A tryptophan on one of the target's helices was the landmark of this site, lying among leucines and valines with charged side chains around the edge. The target was a luciferase domain-containing protein from Streptosporangiaceae, and the binder was a helical miniprotein of 76 residues. All structures and effects described here came from computation, and none from experiment.

Target sequence: MLSRWRPVRDDSNMAVRAHTSDRSTEGVANVAAQLVRWPDLALKRTRRGLGFRSGGREIVRMPGDHTAELLLTTAVIDRWARVLTDCRRVTPGRDAGWVTMTIEGKADADLFLSLVSVAIKVNQASR

Starting binder sequence: MDIKEFKKEYEELKKKLEKKAEKASSPRDKLIYERLYGALEIPYFLLKEYANSKDPEYRSLIKLIEALFDFIKENL

The two are predicted to dock like this:
Amino acid sequence: MLSRWRPVRDDSNMAVRAHTSDRSTEGVANVAAQLVRWPDLALKRTRRGLGFRSGGREIVRMPGDHTAELLLTTAVIDRWARVLTDCRRVTPGRDAGWVTMTIEGKADADLFLSLVSVAIKVNQASR
Amino acid sequence: MDIKEFKKEYEELKKKLEKKAEKASSPRDKLIYERLYGALEIPYFLLKEYANSKDPEYRSLIKLIEALFDFIKENL
């Protein structure tokens, strides 16, 4: 079976996209719209915004329009510490194992989706 | 790593991930390999888009993309 799951960078859905400035309106909302279609994530609304769960554990939070949080785990954060320090768009979160990313355009959103794929892998129960 | 070496590595990893997804014995494992396949495409596309950028912020992003590639290699 060679059926591919949807490529993350595929933007063939341009017809549903309103003409907008991409500084603020394509960030978190665009990421959330894509994550909703991922069958291994479950959307949950919280008092602090949208959340996404993998295997019953919340791994994505969206507390603001341009802010997303991701559970990368302490192991990945420690391994990537120097790289994350140099990349100003990905910063330590409030909670251990979490990072915060500012999403201001398509490149940020696409990168965040790649990081969610990492987070799903590292938060697998059998790992 | 320059863009030509990245392209070669990308194509090799892409093939390995496709094989892993095809051989996966569980739907969960299959989905994870397909997700890692998607995670590989975005960094490669970003490198192609910004390879000639003079913006220091994109230089830092390239280092994160390299870390993503290394992560994917380790999970094969």

The binder's second and third helices faced the site, with the third lying against that tryptophan, Trp80. Each mutant carried one or two swaps in the binder and was compared with the running best, initially the starting design.

## Position 61

Once lysine was put in place of Leu61, the predicted interaction with the target was strengthened. The leucine, on the third helix, had rested against target Leu111. The lysine only grazed target Asp108, and binder Glu57 stopped packing against target Arg89. A positive charge near the aspartate may have suited this spot better than a hydrocarbon, although so faint a contact was thin evidence. Lys61 was carried forward.

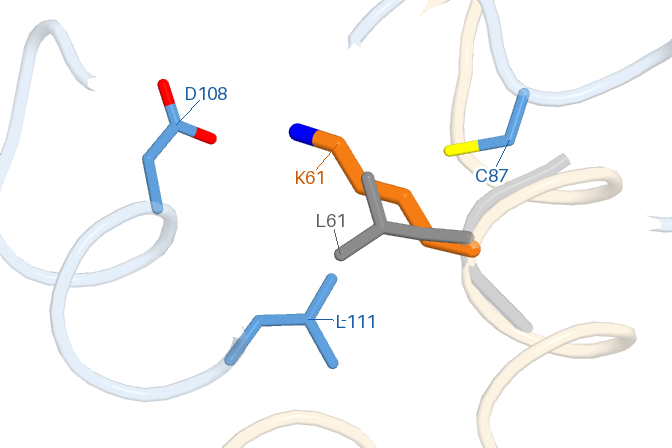
Lysine in place of Leu61 near target Cys87, Asp108 and Leu111, with the old side chain gray, the new one orange and the target's residues blue. Dashes in these pictures mark polar contacts in a single prediction; the description keeps to bonds found in a majority of the models.

## Positions 41 and 71

Leucine in place of Glu41, with valine in place of Phe71, left the binder about equally good by prediction. Neither residue at 41 touched the target steadily. Phe71 had spread across target Trp80, Val118, Lys121 and Val122; the valine kept Trp80 and Val118 and met Val76, while binder Tyr33 picked up Lys121. A smaller nonpolar group thus seemed tolerable, at least in this pairing. Neither swap was kept.

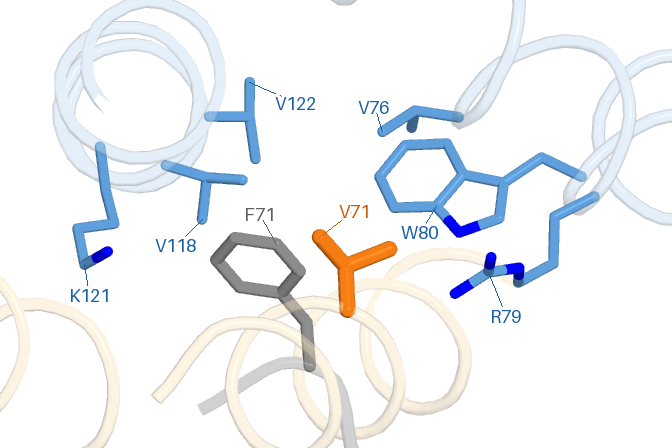
Valine in place of Phe71, with target Val76, Arg79, Trp80, Val118, Lys121 and Val122.

## Position 12

The computed binding outcome for aspartate in place of Glu12 was a wash. Neither side chain made steady contact with the target from this position on the first helix, and the swap shortened the residue without altering its charge. The running best stood.

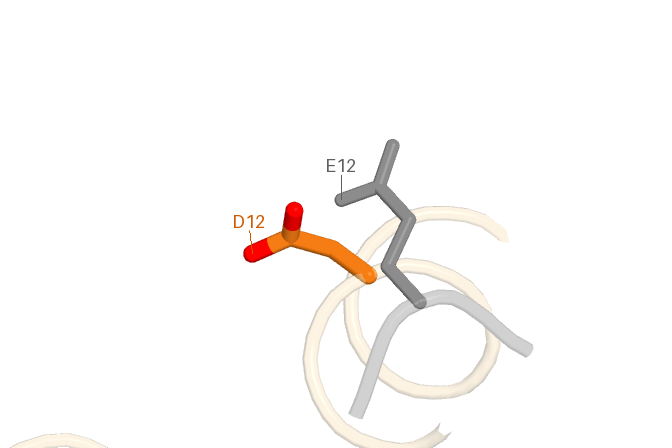
Aspartate in place of Glu12, with no target residue near enough to be drawn.

## Positions 36 and 37

Against the target, isoleucine in place of Leu36 and phenylalanine in place of Tyr37 made for a worse binder in the model. Both leucine and isoleucine leaned on target Lys121, and neither aromatic residue held a steady contact, so the contacts did not explain the loss. Isoleucine's branch near the backbone might have suited the second helix less well, but the swaps were not separated. Both were dropped.

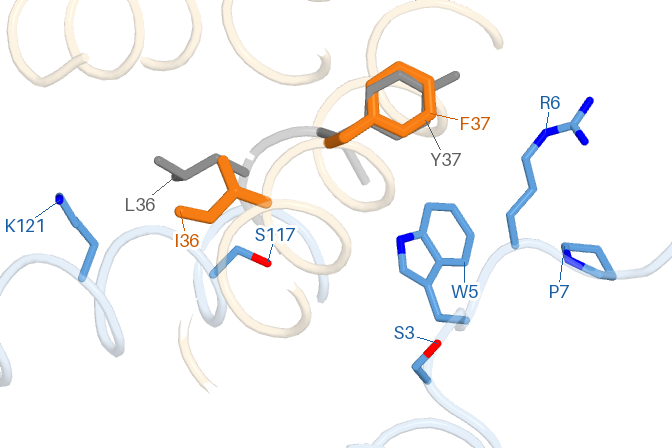
Isoleucine in place of Leu36 and phenylalanine in place of Tyr37, with target Ser3, Trp5, Arg6, Pro7, Ser117 and Lys121.

## Position 68

Introducing phenylalanine in place of Leu68 decreased the predicted affinity. The leucine had packed from the third helix against target Trp80, whereas the ring lay against Ser114 and Val118. Binder Leu64 also lost target Val83, and binder Arg35 lost its backbone hydrogen bond with target Ser117. The larger, stiffer side chain probably fitted the space poorly and unsettled its neighbors. Leu68 stayed.

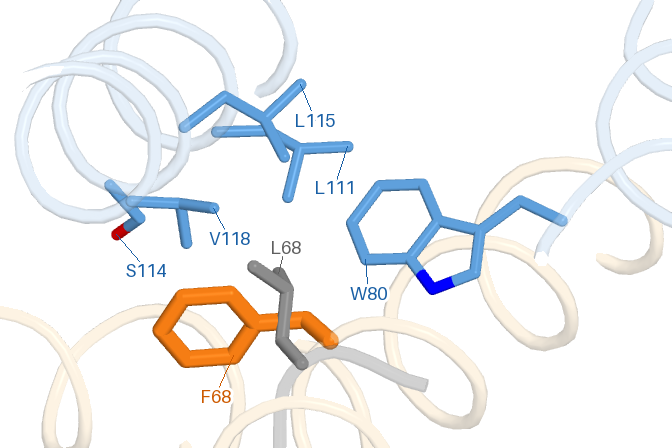
Phenylalanine in place of Leu68, with target Trp80, Leu111, Ser114, Leu115 and Val118.

## Position 43

When threonine was put in place of Pro43, the predicted affinity rose sharply. The proline had packed against target Ser114, which the threonine barely brushed, and binder Ala39 lost its backbone hydrogen bond with that serine. On the third helix, however, Lys61 now reached target Leu111, and Leu64 reached target Leu115.

Proline lacks the amide hydrogen needed for regular helical hydrogen bonding. Removing it may have relaxed the second helix and let the binder seat better, while threonine offered a hydroxyl beside the polar serine. Thr43 joined the running best.

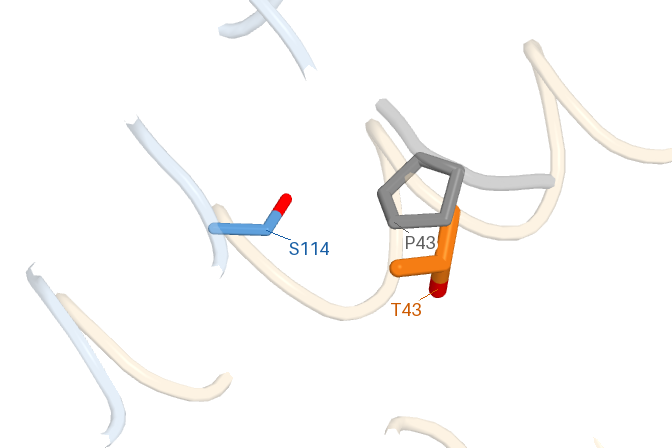
Threonine in place of Pro43, beside target Ser114.

## Position 35

Once methionine stood in place of Arg35, the modelled interaction was undermined. From the second helix, the arginine had packed on target Trp5, Trp38 and Ser117, formed a salt bridge with Asp40 and made a backbone hydrogen bond with Ser117. Methionine preserved the packing and added Ile120, but both polar links disappeared. Nonpolar contact apparently could not repay their loss, and Arg35 was retained.

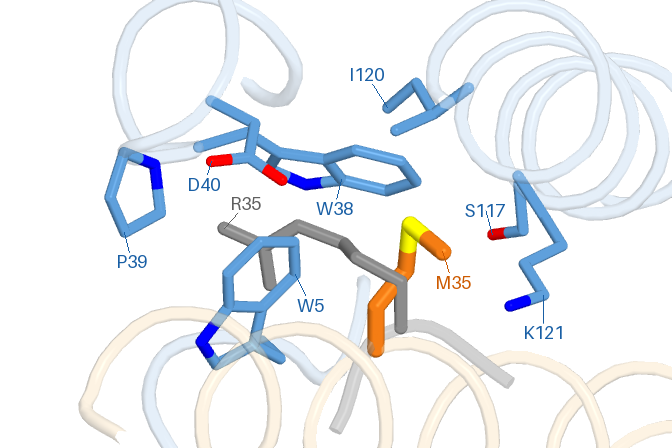
Methionine in place of Arg35, with target Trp5, Trp38, Pro39, Asp40, Ser117, Ile120 and Lys121.

## Positions 31 and 76

Methionine in place of Leu31, with valine in place of Leu76, left the binder stronger by prediction. Leu31 had touched target Pro39 and Asp40, and the methionine touched only Asp40. Its neighbors on the second helix gained packing: Ile32 on target Ile120, Glu34 on target Trp5 and Arg35 on target Asp40. The flexible methionine may have let them settle closer. The binder's terminal residue 76 had no steady contact in either form, but neither swap could be credited alone. Both were carried forward.

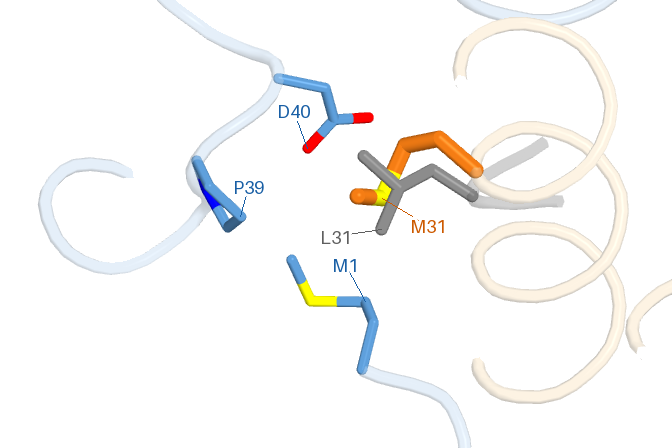
Methionine in place of Leu31, with target Met1, Pro39 and Asp40.

## Position 65

For tryptophan in place of Ile65, the predicted outcome against the running best was a loss. The isoleucine had scarcely reached target Leu111, while the indole pressed on Asp110, Leu111 and Ser114. Meanwhile, binder Ile42 lost target Asp110, and binder Thr43 lost a hydrogen bond to target Ser114 seen in the running best. The bulky ring seemed to win its contacts at the second helix's expense, and it was not kept.

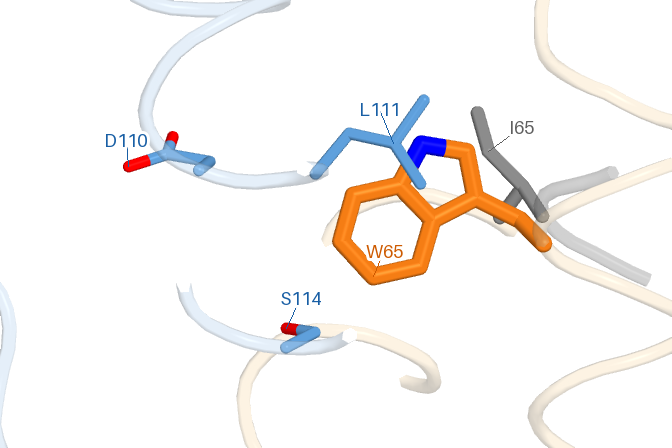
Tryptophan in place of Ile65, with target Asp110, Leu111 and Ser114.

## Position 28

Against the target, lysine in place of Arg28 made for an essentially unchanged binder in the calculations. The arginine, early in the second helix, had packed on target Gln124 and hydrogen-bonded to its backbone. Lysine kept the packing and the charge without the bond, suggesting that this peripheral bond contributed little. Arg28 remained.

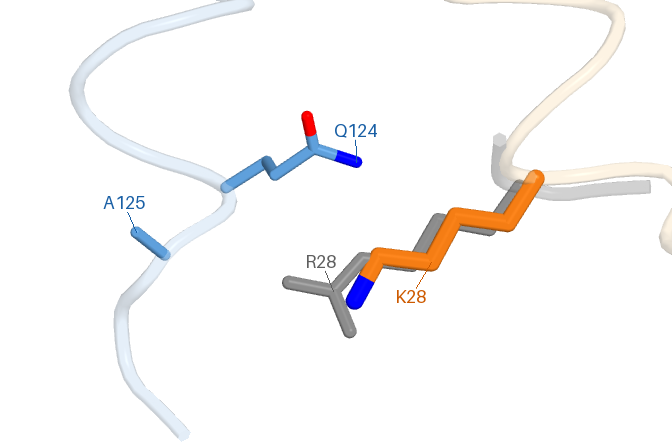
Lysine in place of Arg28, with target Gln124 and Ala125.

## Positions 67 and 71

Introducing methionine in place of Ala67 and glutamine in place of Phe71 greatly decreased the predicted affinity. Like the alanine, the methionine touched target Trp80, and it extended to Leu84. The glutamine lay against target Val76, Trp80 and Val118, giving up Lys121 and Val122. The whole binder shifted, and its Arg28, Glu34 and Arg35 lost packing.

Valine at 71 had touched the same residues without an evident penalty, so a polar amide on this greasy patch was a plausible cause. Crowding by the methionine was another. Both swaps were discarded.

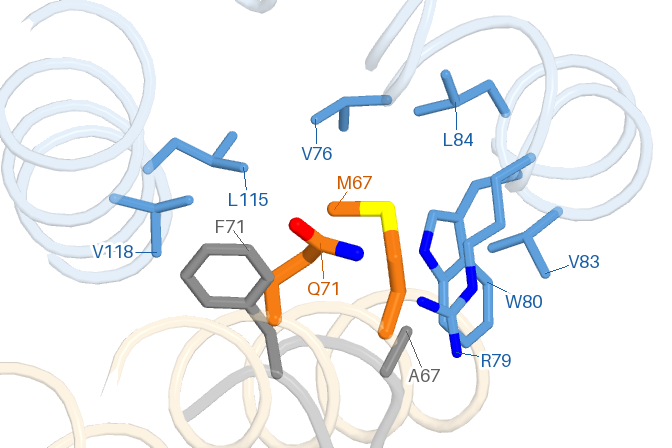
Glutamine in place of Phe71 and methionine in place of Ala67, with target Val76, Arg79, Trp80, Val83, Leu84, Leu115 and Val118.

## Positions 45 and 71

When leucine was put in place of Phe45 and arginine in place of Phe71, the predicted affinity fell steeply. The mutant could not be placed on the target with confidence, so its contacts were unknown. Arginine would have brought a charge to the nonpolar patch that Phe71 covered, near the positive target residues Arg79 and Lys121. Phe45 had made no steady target contact, but might have supported the binder's own fold. The blame could not be divided, and both phenylalanines stayed.

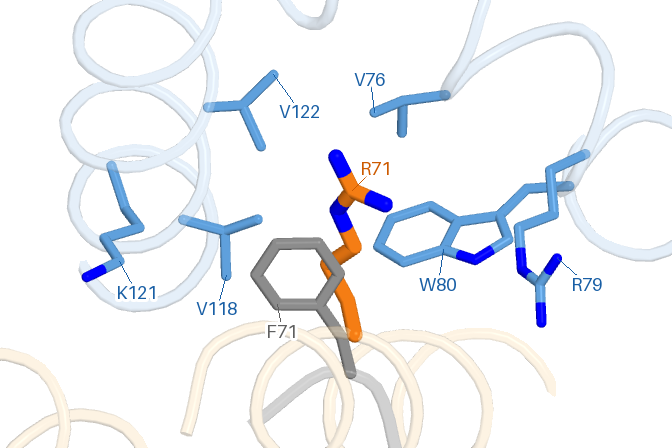
Arginine in place of Phe71, with target Val76, Arg79, Trp80, Val118, Lys121 and Val122.

## Position 63

With arginine in place of Lys63, the predicted interaction was preserved much as in the running best. Both side chains packed from the third helix on target Val83, and the arginine added a salt bridge with Asp86. Ion pairs at an interface's edge compete with water, which may explain why this one brought no clear benefit. Lys63 was retained.

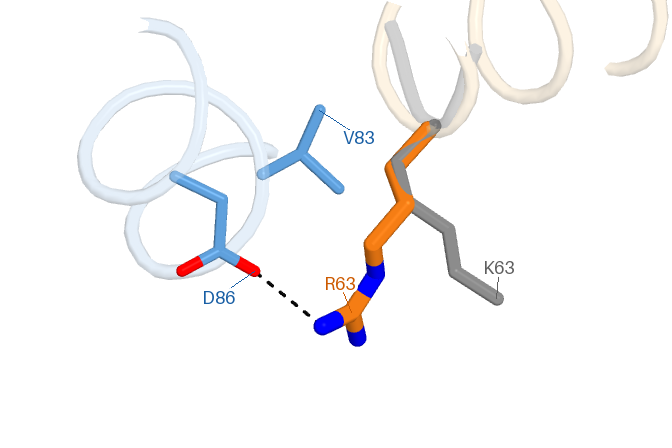
Arginine in place of Lys63, with target Val83 and Asp86.

## Position 35 again

Glutamate in place of Arg35 left the binder much weaker by prediction. The salt bridge with target Asp40 gave way to a close approach of like charges, and the contacts with Trp38, Ser117 and Ile120 vanished. The glutamate found a salt bridge with target Arg4 and a backbone hydrogen bond with Trp5, but binder Ile32 came away from target Ile120 and Lys121. Together with the methionine mutant, this suggested that removing the positive charge was costly and reversing it costlier. Arg35 stayed.

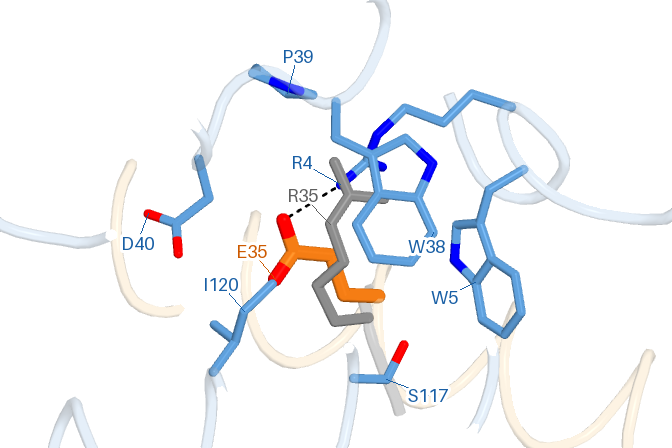
Glutamate in place of Arg35, with target Arg4, Trp5, Trp38, Pro39, Asp40, Ser117 and Ile120.

## Position 66

The modelled binding outcome for tyrosine in place of Glu66 was no real change. Although this position lay on the third helix, neither residue engaged the target steadily, so the new ring presumably had no target surface to cover. The swap was not adopted.

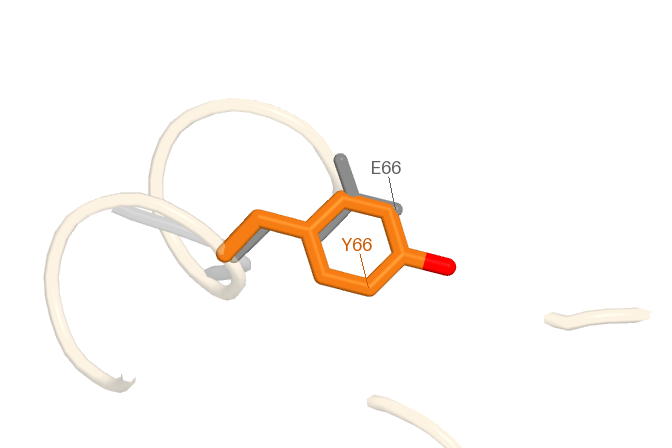
Tyrosine in place of Glu66, with no target residue near enough to be drawn.

## Positions 39 and 64

Against the target, glycine in place of Ala39 and isoleucine in place of Leu64 made for a far worse predicted binder. Glycine kept the backbone hydrogen bond with target Ser114, present again in the running best, but lost the alanine's packing there. Leu64 had nestled among target Trp80, Val83, Leu84, Leu111 and Leu115; isoleucine reached only Val83 and Leu111. Its earlier branch probably kept it from filling the hollow, and glycine may also have loosened the second helix. Either could have contributed, and neither was kept.

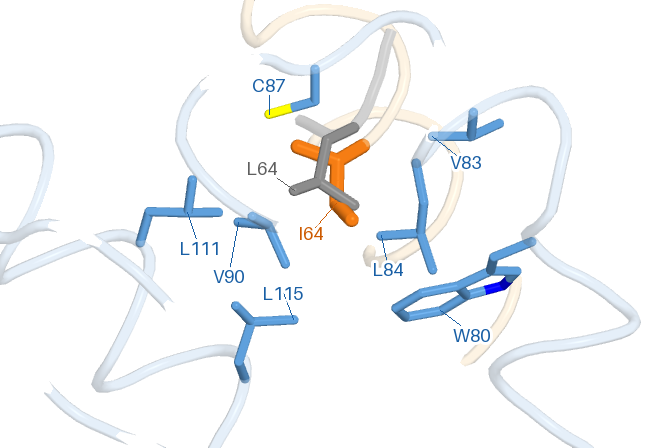
Isoleucine in place of Leu64, with target Trp80, Val83, Leu84, Cys87, Val90, Leu111 and Leu115.

## Position 46

Introducing valine in place of Leu46 lowered the computed affinity. The leucine had spanned target Ala107, Asp110 and Leu111, whereas valine touched only Asp110. Farther back along the second helix, Ile32, Glu34 and Arg35 also lost packing, and a new hydrogen bond from binder Tyr50 to target Asp108 did not compensate. Valine was probably too short to reach the nonpolar partners. Leu46 remained.

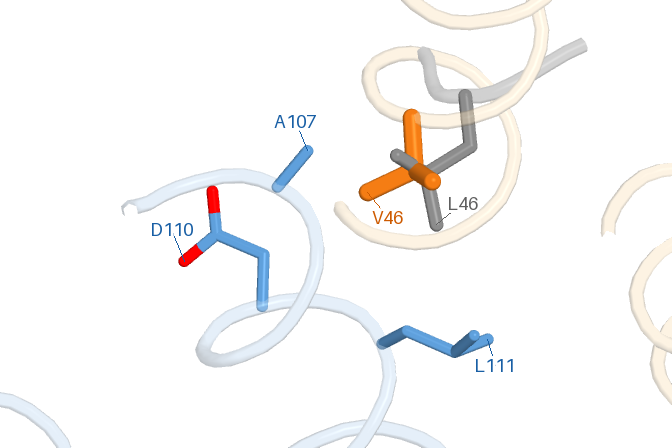
Valine in place of Leu46, with target Ala107, Asp110 and Leu111.

## The resulting design

The best design overall carried methionine in place of Leu31, threonine in place of Pro43, lysine in place of Leu61 and valine in place of Leu76. It was predicted to bind far better than the starting design, with a confidently modelled interface. In that model, Thr43 hydrogen-bonded to target Ser114, and Lys61 formed a salt bridge with target Asp108 despite lying near the like charge of Arg89.

Final binder sequence: MDIKEFKKEYEELKKKLEKKAEKASSPRDKMIYERLYGALEITYFLLKEYANSKDPEYRSKIKLIEALFDFIKENV

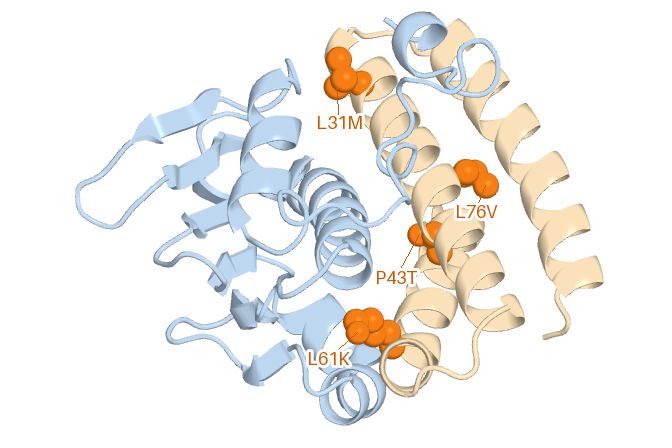
The whole final complex, with the target pale blue, the binder pale orange and the side chains that differ from the start as orange spheres.

## What the target wanted

The predictions favored a fitted nonpolar face against target Trp80 and the neighboring leucines and valines. The binder supplied it with leucines at 46, 64 and 68, alanine at 67 and phenylalanine at 71, where valine also seemed tolerable. The evidence at 64, 67 and 71 came only from paired swaps.

Around that face, the predictions favored arginine at binder position 35 opposite target Asp40, lysine at 61 near target Asp108, and threonine over proline at 43, beside target Ser114. Methionine at 31 was favored in company with valine at 76. The swaps tried at 12, 28, 63 and 66 mattered little.

The predictions argued against removing or reversing the charge at 35, shortening Leu46, and placing bulky rings at 65 or 68. Less certainly, they disfavored polar or charged groups at 71, glycine at 39 and isoleucine at 64. Added contacts did not by themselves improve predicted binding, especially when neighboring residues lost theirs.